Tuning a nanobody against Legionella FimV/HubP

The surface this nanobody covers is a helical patch, part hydrophobic and part polar or charged, on a FimV/HubP family polar landmark protein from Legionella. All structures and binding outcomes here are computed, and none has been checked by experiment.

Target sequence, possibly a single domain: MDFTPSAPTELPTQKEDQSKNLSSLKNKKALDTLLALARTYIGMEDIESALHSLNEVMEHGSKSQKEEAQSLIDEIKGKS

Starting nanobody: EVQLVESGGGLVQAGGSLRLSCVASGITVEDNIIAWYRQPPGNERDWVATIFKDVKVYADSVKGRFTVSRDNAKNTLYLQMNSLEPEDTATYYCWDMERPIWGQGTLVTVSS

Numbering runs sequentially along each chain, without an antibody scheme. Each round mutates the reference, meaning the best nanobody so far.

1. The mutations are N32->K, T50->V and W95->Y. In CDR1, N32 hydrogen-bonds to target K77, while T50 (CDR2) grazes target N55 and W95 (CDR3) grazes target N55 and M58. One would expect this variant to bind more weakly than the reference. It has no reliable modelled placement, so repulsion between the new lysine and target K77 is only a guess.

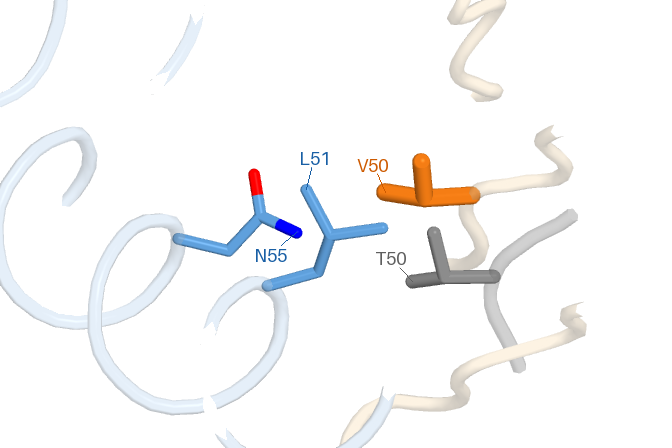
T50->V near target L51 and N55, with the old side chain gray, the new one orange and target residues blue. Each close-up shows one of several predicted models, with close polar atoms joined by dashes; the description keeps to bonds found in a majority of the models.

2. Next come N32->D, K56->I and E98->D. N32 bonds to target K77, and K56 (CDR2) brushes target E48. E98 (CDR3) salt-bridges target K77, hydrogen-bonds to Q70 and lies against I73, close to the like-charged D74. Neither variant nor reference is the better predicted binder, so the reference stays. The pose changes, however: D98 hydrogen-bonds to target H52 near E56, while the binder's D32 and I56 make no lasting contact. The tie therefore says little about aspartate in the original pose.

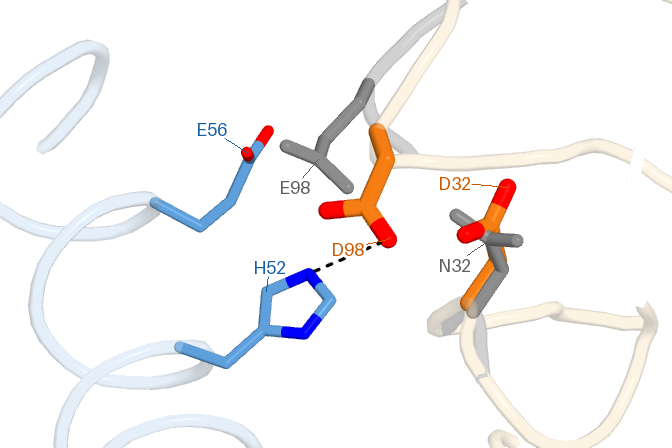
E98->D and N32->D with target H52 and E56, the old binder laid onto the new pose.

3. This round combines F52->M, M97->L and E98->D. F52 (CDR2) rests on target I76 and K77, M97 (CDR3) on target N55, M58 and I73, and E98 pairs with target K77. With these installed, the nanobody is predicted to be an inferior binder. No dependable pose emerges, perhaps because three fitted side chains change shape together.

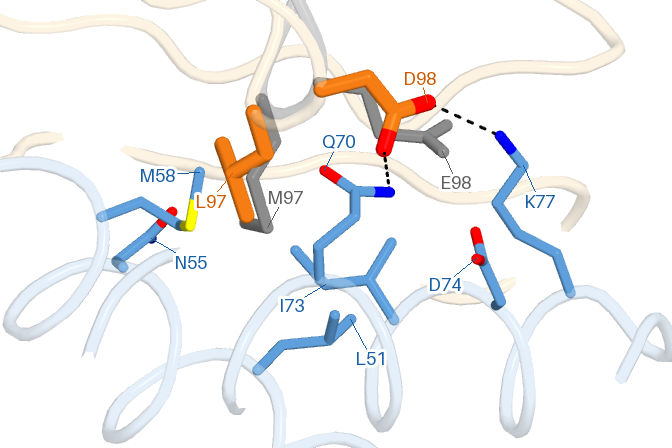
E98->D and M97->L with target M58, Q70, I73 and K77.

4. F52->G and E98->G replace the ring against target I76 and the carboxylate reaching target Q70 and K77. Affinity is estimated to be lower than the reference's. The new contacts are uncertain, but glycine offers neither side-chain packing nor charge, and probably loosens both loops.

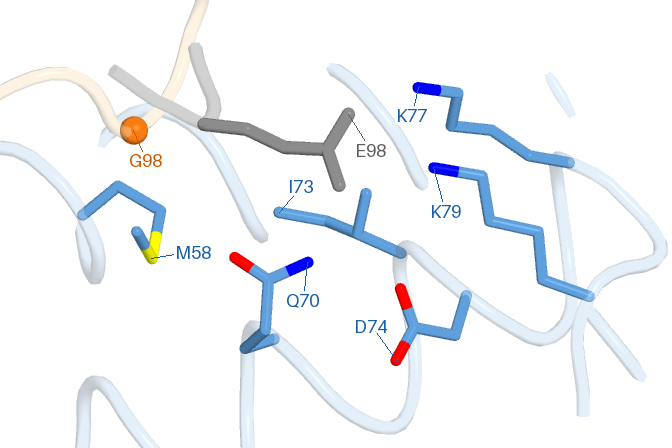
E98->G overlaid on the reference pose, near target Q70, I73 and K77.

5. Here the mutations are V55->K, V57->K and E98->Q. In CDR2, V55 touches target I47, E48 and L51, and V57 touches target E48, while E98 supplies the salt bridge. The predicted direction for binding is downward, with no trustworthy pose. Lysines near target E48 look complementary, but any attraction may fail to repay the altered packing and neutralized bridge.

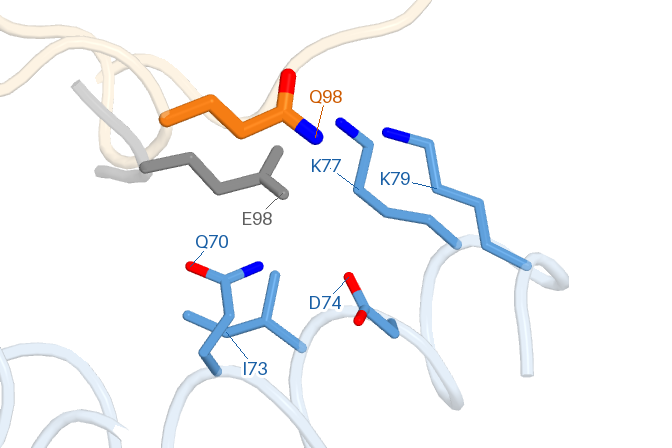
E98->Q overlaid on the reference pose, near target Q70, D74 and K77.

6. D31->R, F52->P and E98->P all alter residues touching target K77, which D31 (CDR1) engages through a backbone hydrogen bond. Should they be adopted, the target is expected to be held more weakly. The complex is unresolved; plausibly, two prolines distort the loops while removing useful side chains.

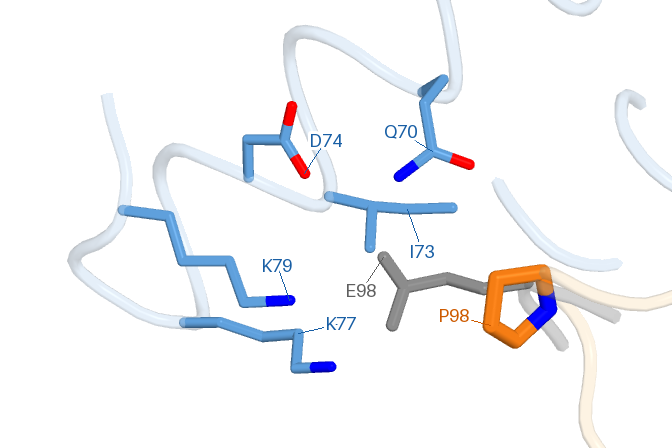
E98->P overlaid on the reference pose, near target Q70, I73 and K77.

7. N32->G and F52->S change a hydrogen-bond partner of target K77 and the ring covering target I76 and K77. One would expect weaker binding than the reference gives. No clear arrangement results. Serine is likely too small and polar to replace the ring, though the glycine may also contribute.

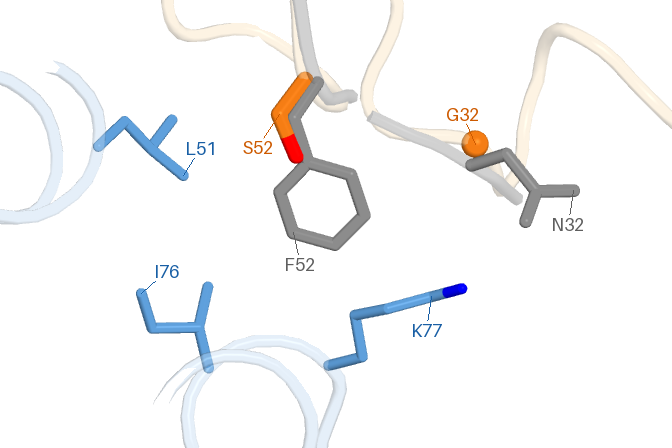
F52->S and N32->G overlaid on the reference pose, near target L51, I76 and K77.

8. V55->G and E98->V act on separate parts of the site, V55 lying against target I47, E48 and L51, and E98 against target Q70, I73 and K77. Of the two designs, the better predicted binder is the reference. The variant cannot be placed reliably, possibly because it gives up both packing and an ion pair.

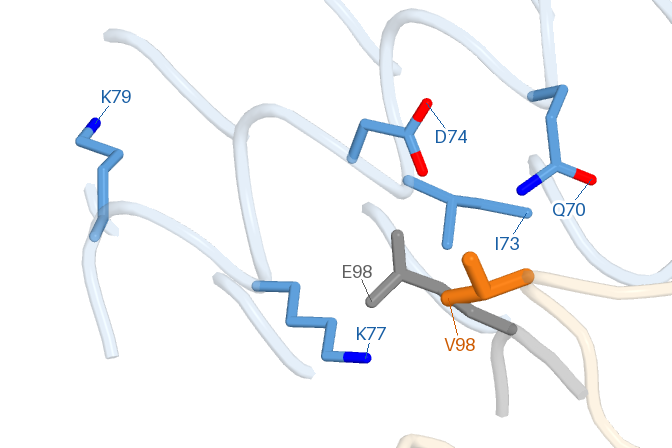
E98->V beside target Q70, I73 and K77.

9. Now come N32->E, I33->D and K56->L. N32 bonds to target K77, I33 (CDR1) nestles against target L51 and K77, and K56 skims target E48. With these in place, the modelled binder is inferior and its pose doubtful. Acids might attract target K77, but burying aspartate against a leucine probably costs more.

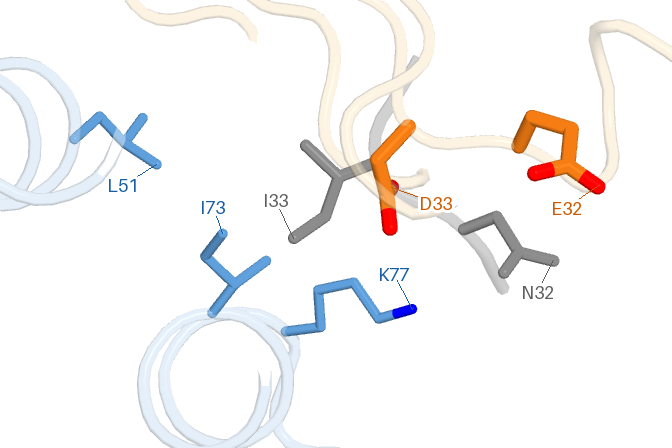
I33->D and N32->E beside target L51, I73 and K77.

10. The set is N32->E, I33->L and V55->P. N32 and I33 both meet target K77, while I33 and V55 share target L51. Estimated affinity falls below the reference's. Without a credible pose the cause is open, though leucine's different branching or proline's rigidity could spoil the fit.

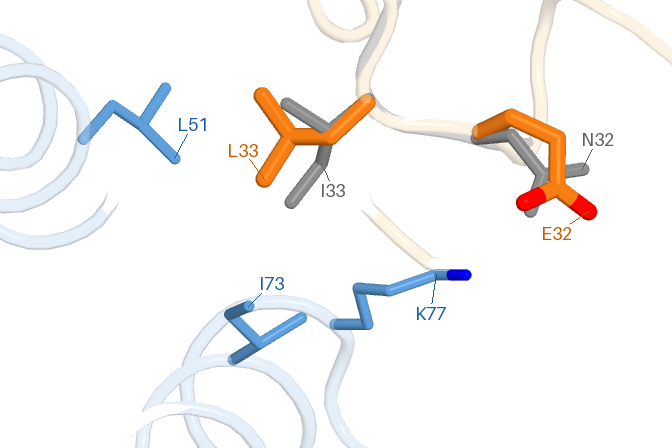
I33->L and N32->E overlaid on the reference pose, near target L51, I73 and K77.

11. D31->Q, I33->D and E98->D change residues that meet target K77 by backbone hydrogen bond, packing and salt bridge, respectively. Predicted binding moves downward, so the starting design remains the reference. No firm contacts can be assigned. As in round 9, a charge replacing hydrophobic I33 is a reasonable suspect.

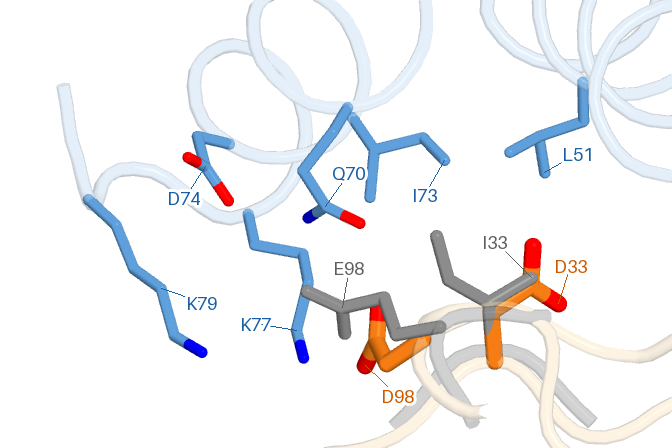
E98->D and I33->D overlaid on the reference pose, near target L51, Q70 and K77.

12. This round brings V55->H, V57->Q and W95->S. V55 sits on target I47, E48 and L51, V57 on target E48, and W95 only just reaches target N55 and M58. With these adopted, the target is expected to be held more tightly, and the variant becomes the reference. H55 contacts target I47 and E48, and Q57 keeps target E48. S95 has no stable partner, and M97 loses target M58. Histidine may suit this half greasy, half acidic spot, but the contacts do not really explain the gain.

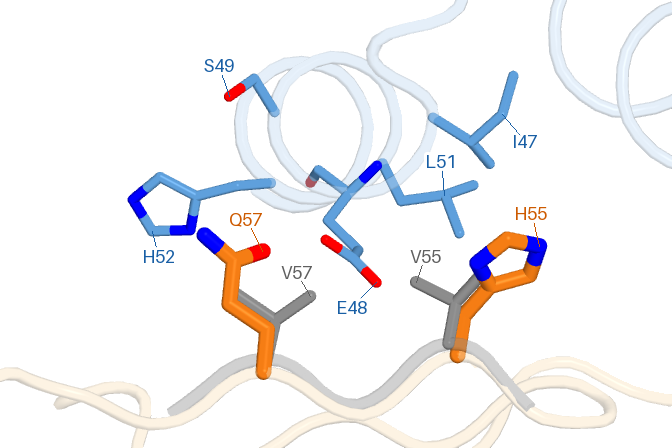
V55->H and V57->Q beside target I47, E48, L51 and H52.

13. H55->N and Q57->G replace two residues lying on target E48, with H55 also covering target I47. One would expect this variant to bind less tightly than the reference, which stays. N55 retains only target I47, and G57 hardly reaches target E48. Reduced coverage of that glutamate is the likely cost, though either mutation could be responsible.

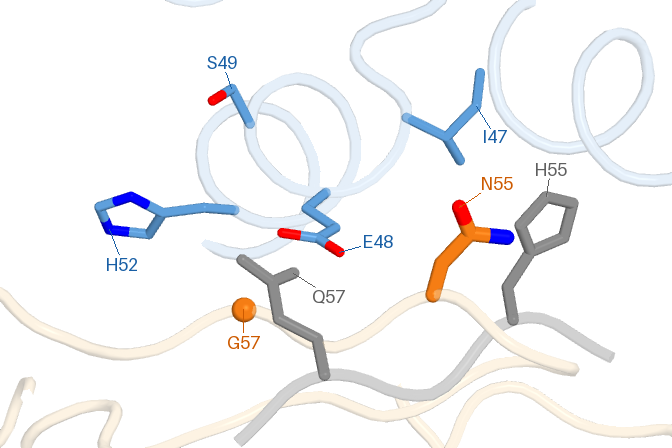
H55->N and Q57->G beside target I47, E48 and H52.

14. The mutations are D31->W, I33->L and F52->Q. D31 has its backbone bond to target K77, I33 touches target L51 and K77, and F52 now spans target L51, I76 and K77. Of the two designs, the reference is by far the better predicted binder. No convincing pose survives. Swapping an aromatic ring for a polar amide may uncover the hydrophobic patch, and the bulky tryptophan could interfere too.

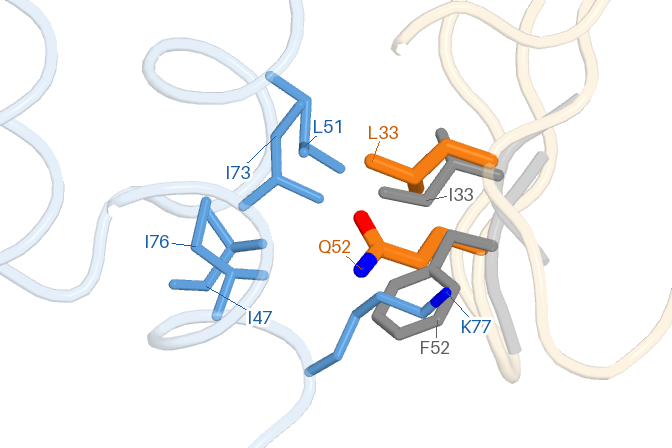
F52->Q and I33->L overlaid on the reference pose, near target L51, I76 and K77.

15. F52->Y adds a hydroxyl to the ring on target L51, I76 and K77, and Q57->V returns valine to the position touching target E48. With both installed, the nanobody is predicted to be superior and becomes the reference. Y52 and V57 keep those same partners. In the framework, W47 gains a hydrogen bond to target N55, and D46 gains a backbone bond to target E59, despite their like charges. Bonds from N32 to target K77 and from Y37 to target N55 disappear. The benefit may come from a small resettling of the interface with the ring preserved.

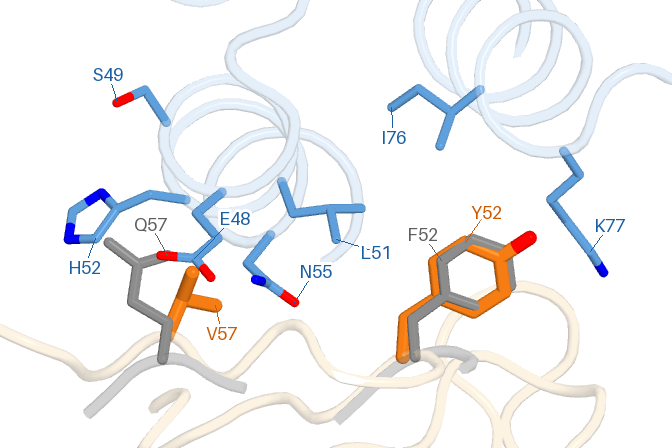
F52->Y and Q57->V with target E48, L51, I76 and K77.

16. Next are H55->T, S95->W and P100->N. H55 leans on target I47 and E48, while S95 and P100 in CDR3 make no persistent contact. Affinity is estimated to be far lower than that of the reference, which is kept. The variant's placement is unreliable. Threonine may cover less than histidine does, but this round alone cannot separate that from the CDR3 changes.

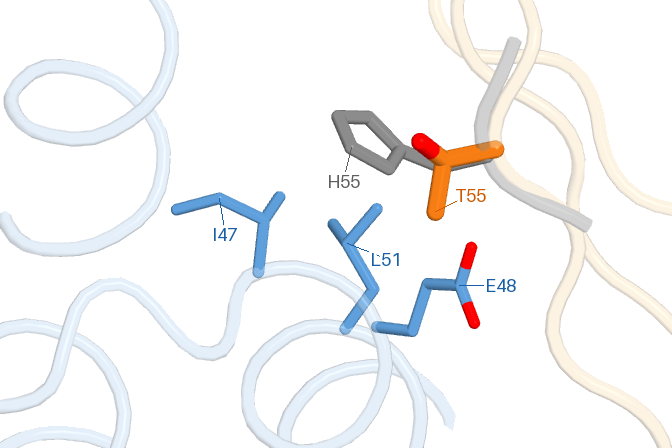
H55->T overlaid on the reference pose, near target I47, E48 and L51.

17. D31->E now accompanies S95->W and P100->N. In the reference, D31 only grazes target K77, and the other two have no regular partner. Predicted binding moves sharply upward, and the variant becomes the reference. E31 makes a backbone hydrogen bond to target K77, W95 lies on target M58 and E59, and N100 has no steady contact. I33 picks up target I73, and framework Y37 bonds to target N55 and E59. The binder's D46 and W47 lose their bonds, and D46 no longer crowds target E59. Added packing and less repulsion may explain the gain. Since round 16 shares both CDR3 mutations, the contrast points to keeping H55, gaining E31, or both.

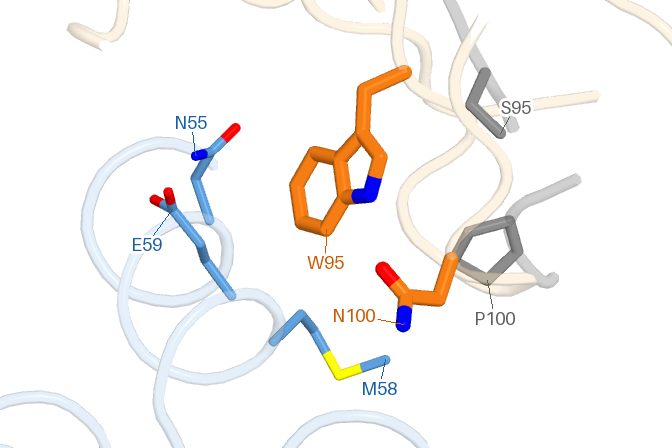
S95->W and P100->N with target N55, M58 and E59.

The best design overall comes from round 17 and is predicted to bind far better than the start, with a confidently modelled interface. Its net mutations are D31->E, F52->Y, V55->H and P100->N, since positions 57 and 95 return to their original residues.

Final nanobody: EVQLVESGGGLVQAGGSLRLSCVASGITVEENIIAWYRQPPGNERDWVATIYKDHKVYADSVKGRFTVSRDNAKNTLYLQMNSLEPEDTATYYCWDMERNIWGQGTLVTVSS

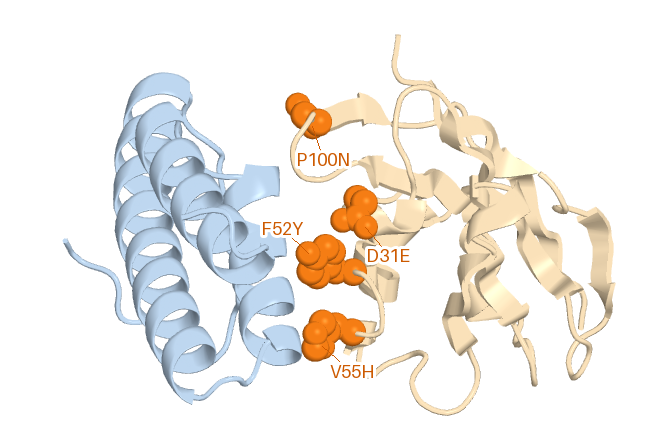
The whole final complex, with the target pale blue, the binder pale orange and side chains that differ from the start as orange spheres.

So what does this target want? Every round changes several residues, so single-position preferences are inferences. The predictions favor a hydrophobic center: I33 against target L51 and I73, an aromatic ring at binder position 52 against target I76 and K77, and M97 against target L54 and M58. W95 extends that packing in the final design, although serine is tolerated in earlier ones.

Around this center, they favor H55 over target I47 and E48, valine or glutamine at binder position 57, and an acidic residue at binder position 31. Polar contacts complete the final interface: Y37 and T50 bond to target N55, Y37 also bonds to target E59, and E98 reaches target Q70 and K77.

The predictions disfavor combinations that remove the binder's ring at 52, put a charge at 33, shrink H55, neutralize E98, or place glycine or proline at contacting loop positions. Adding an opposite charge near a charged target residue does not appear to make up for disturbed packing.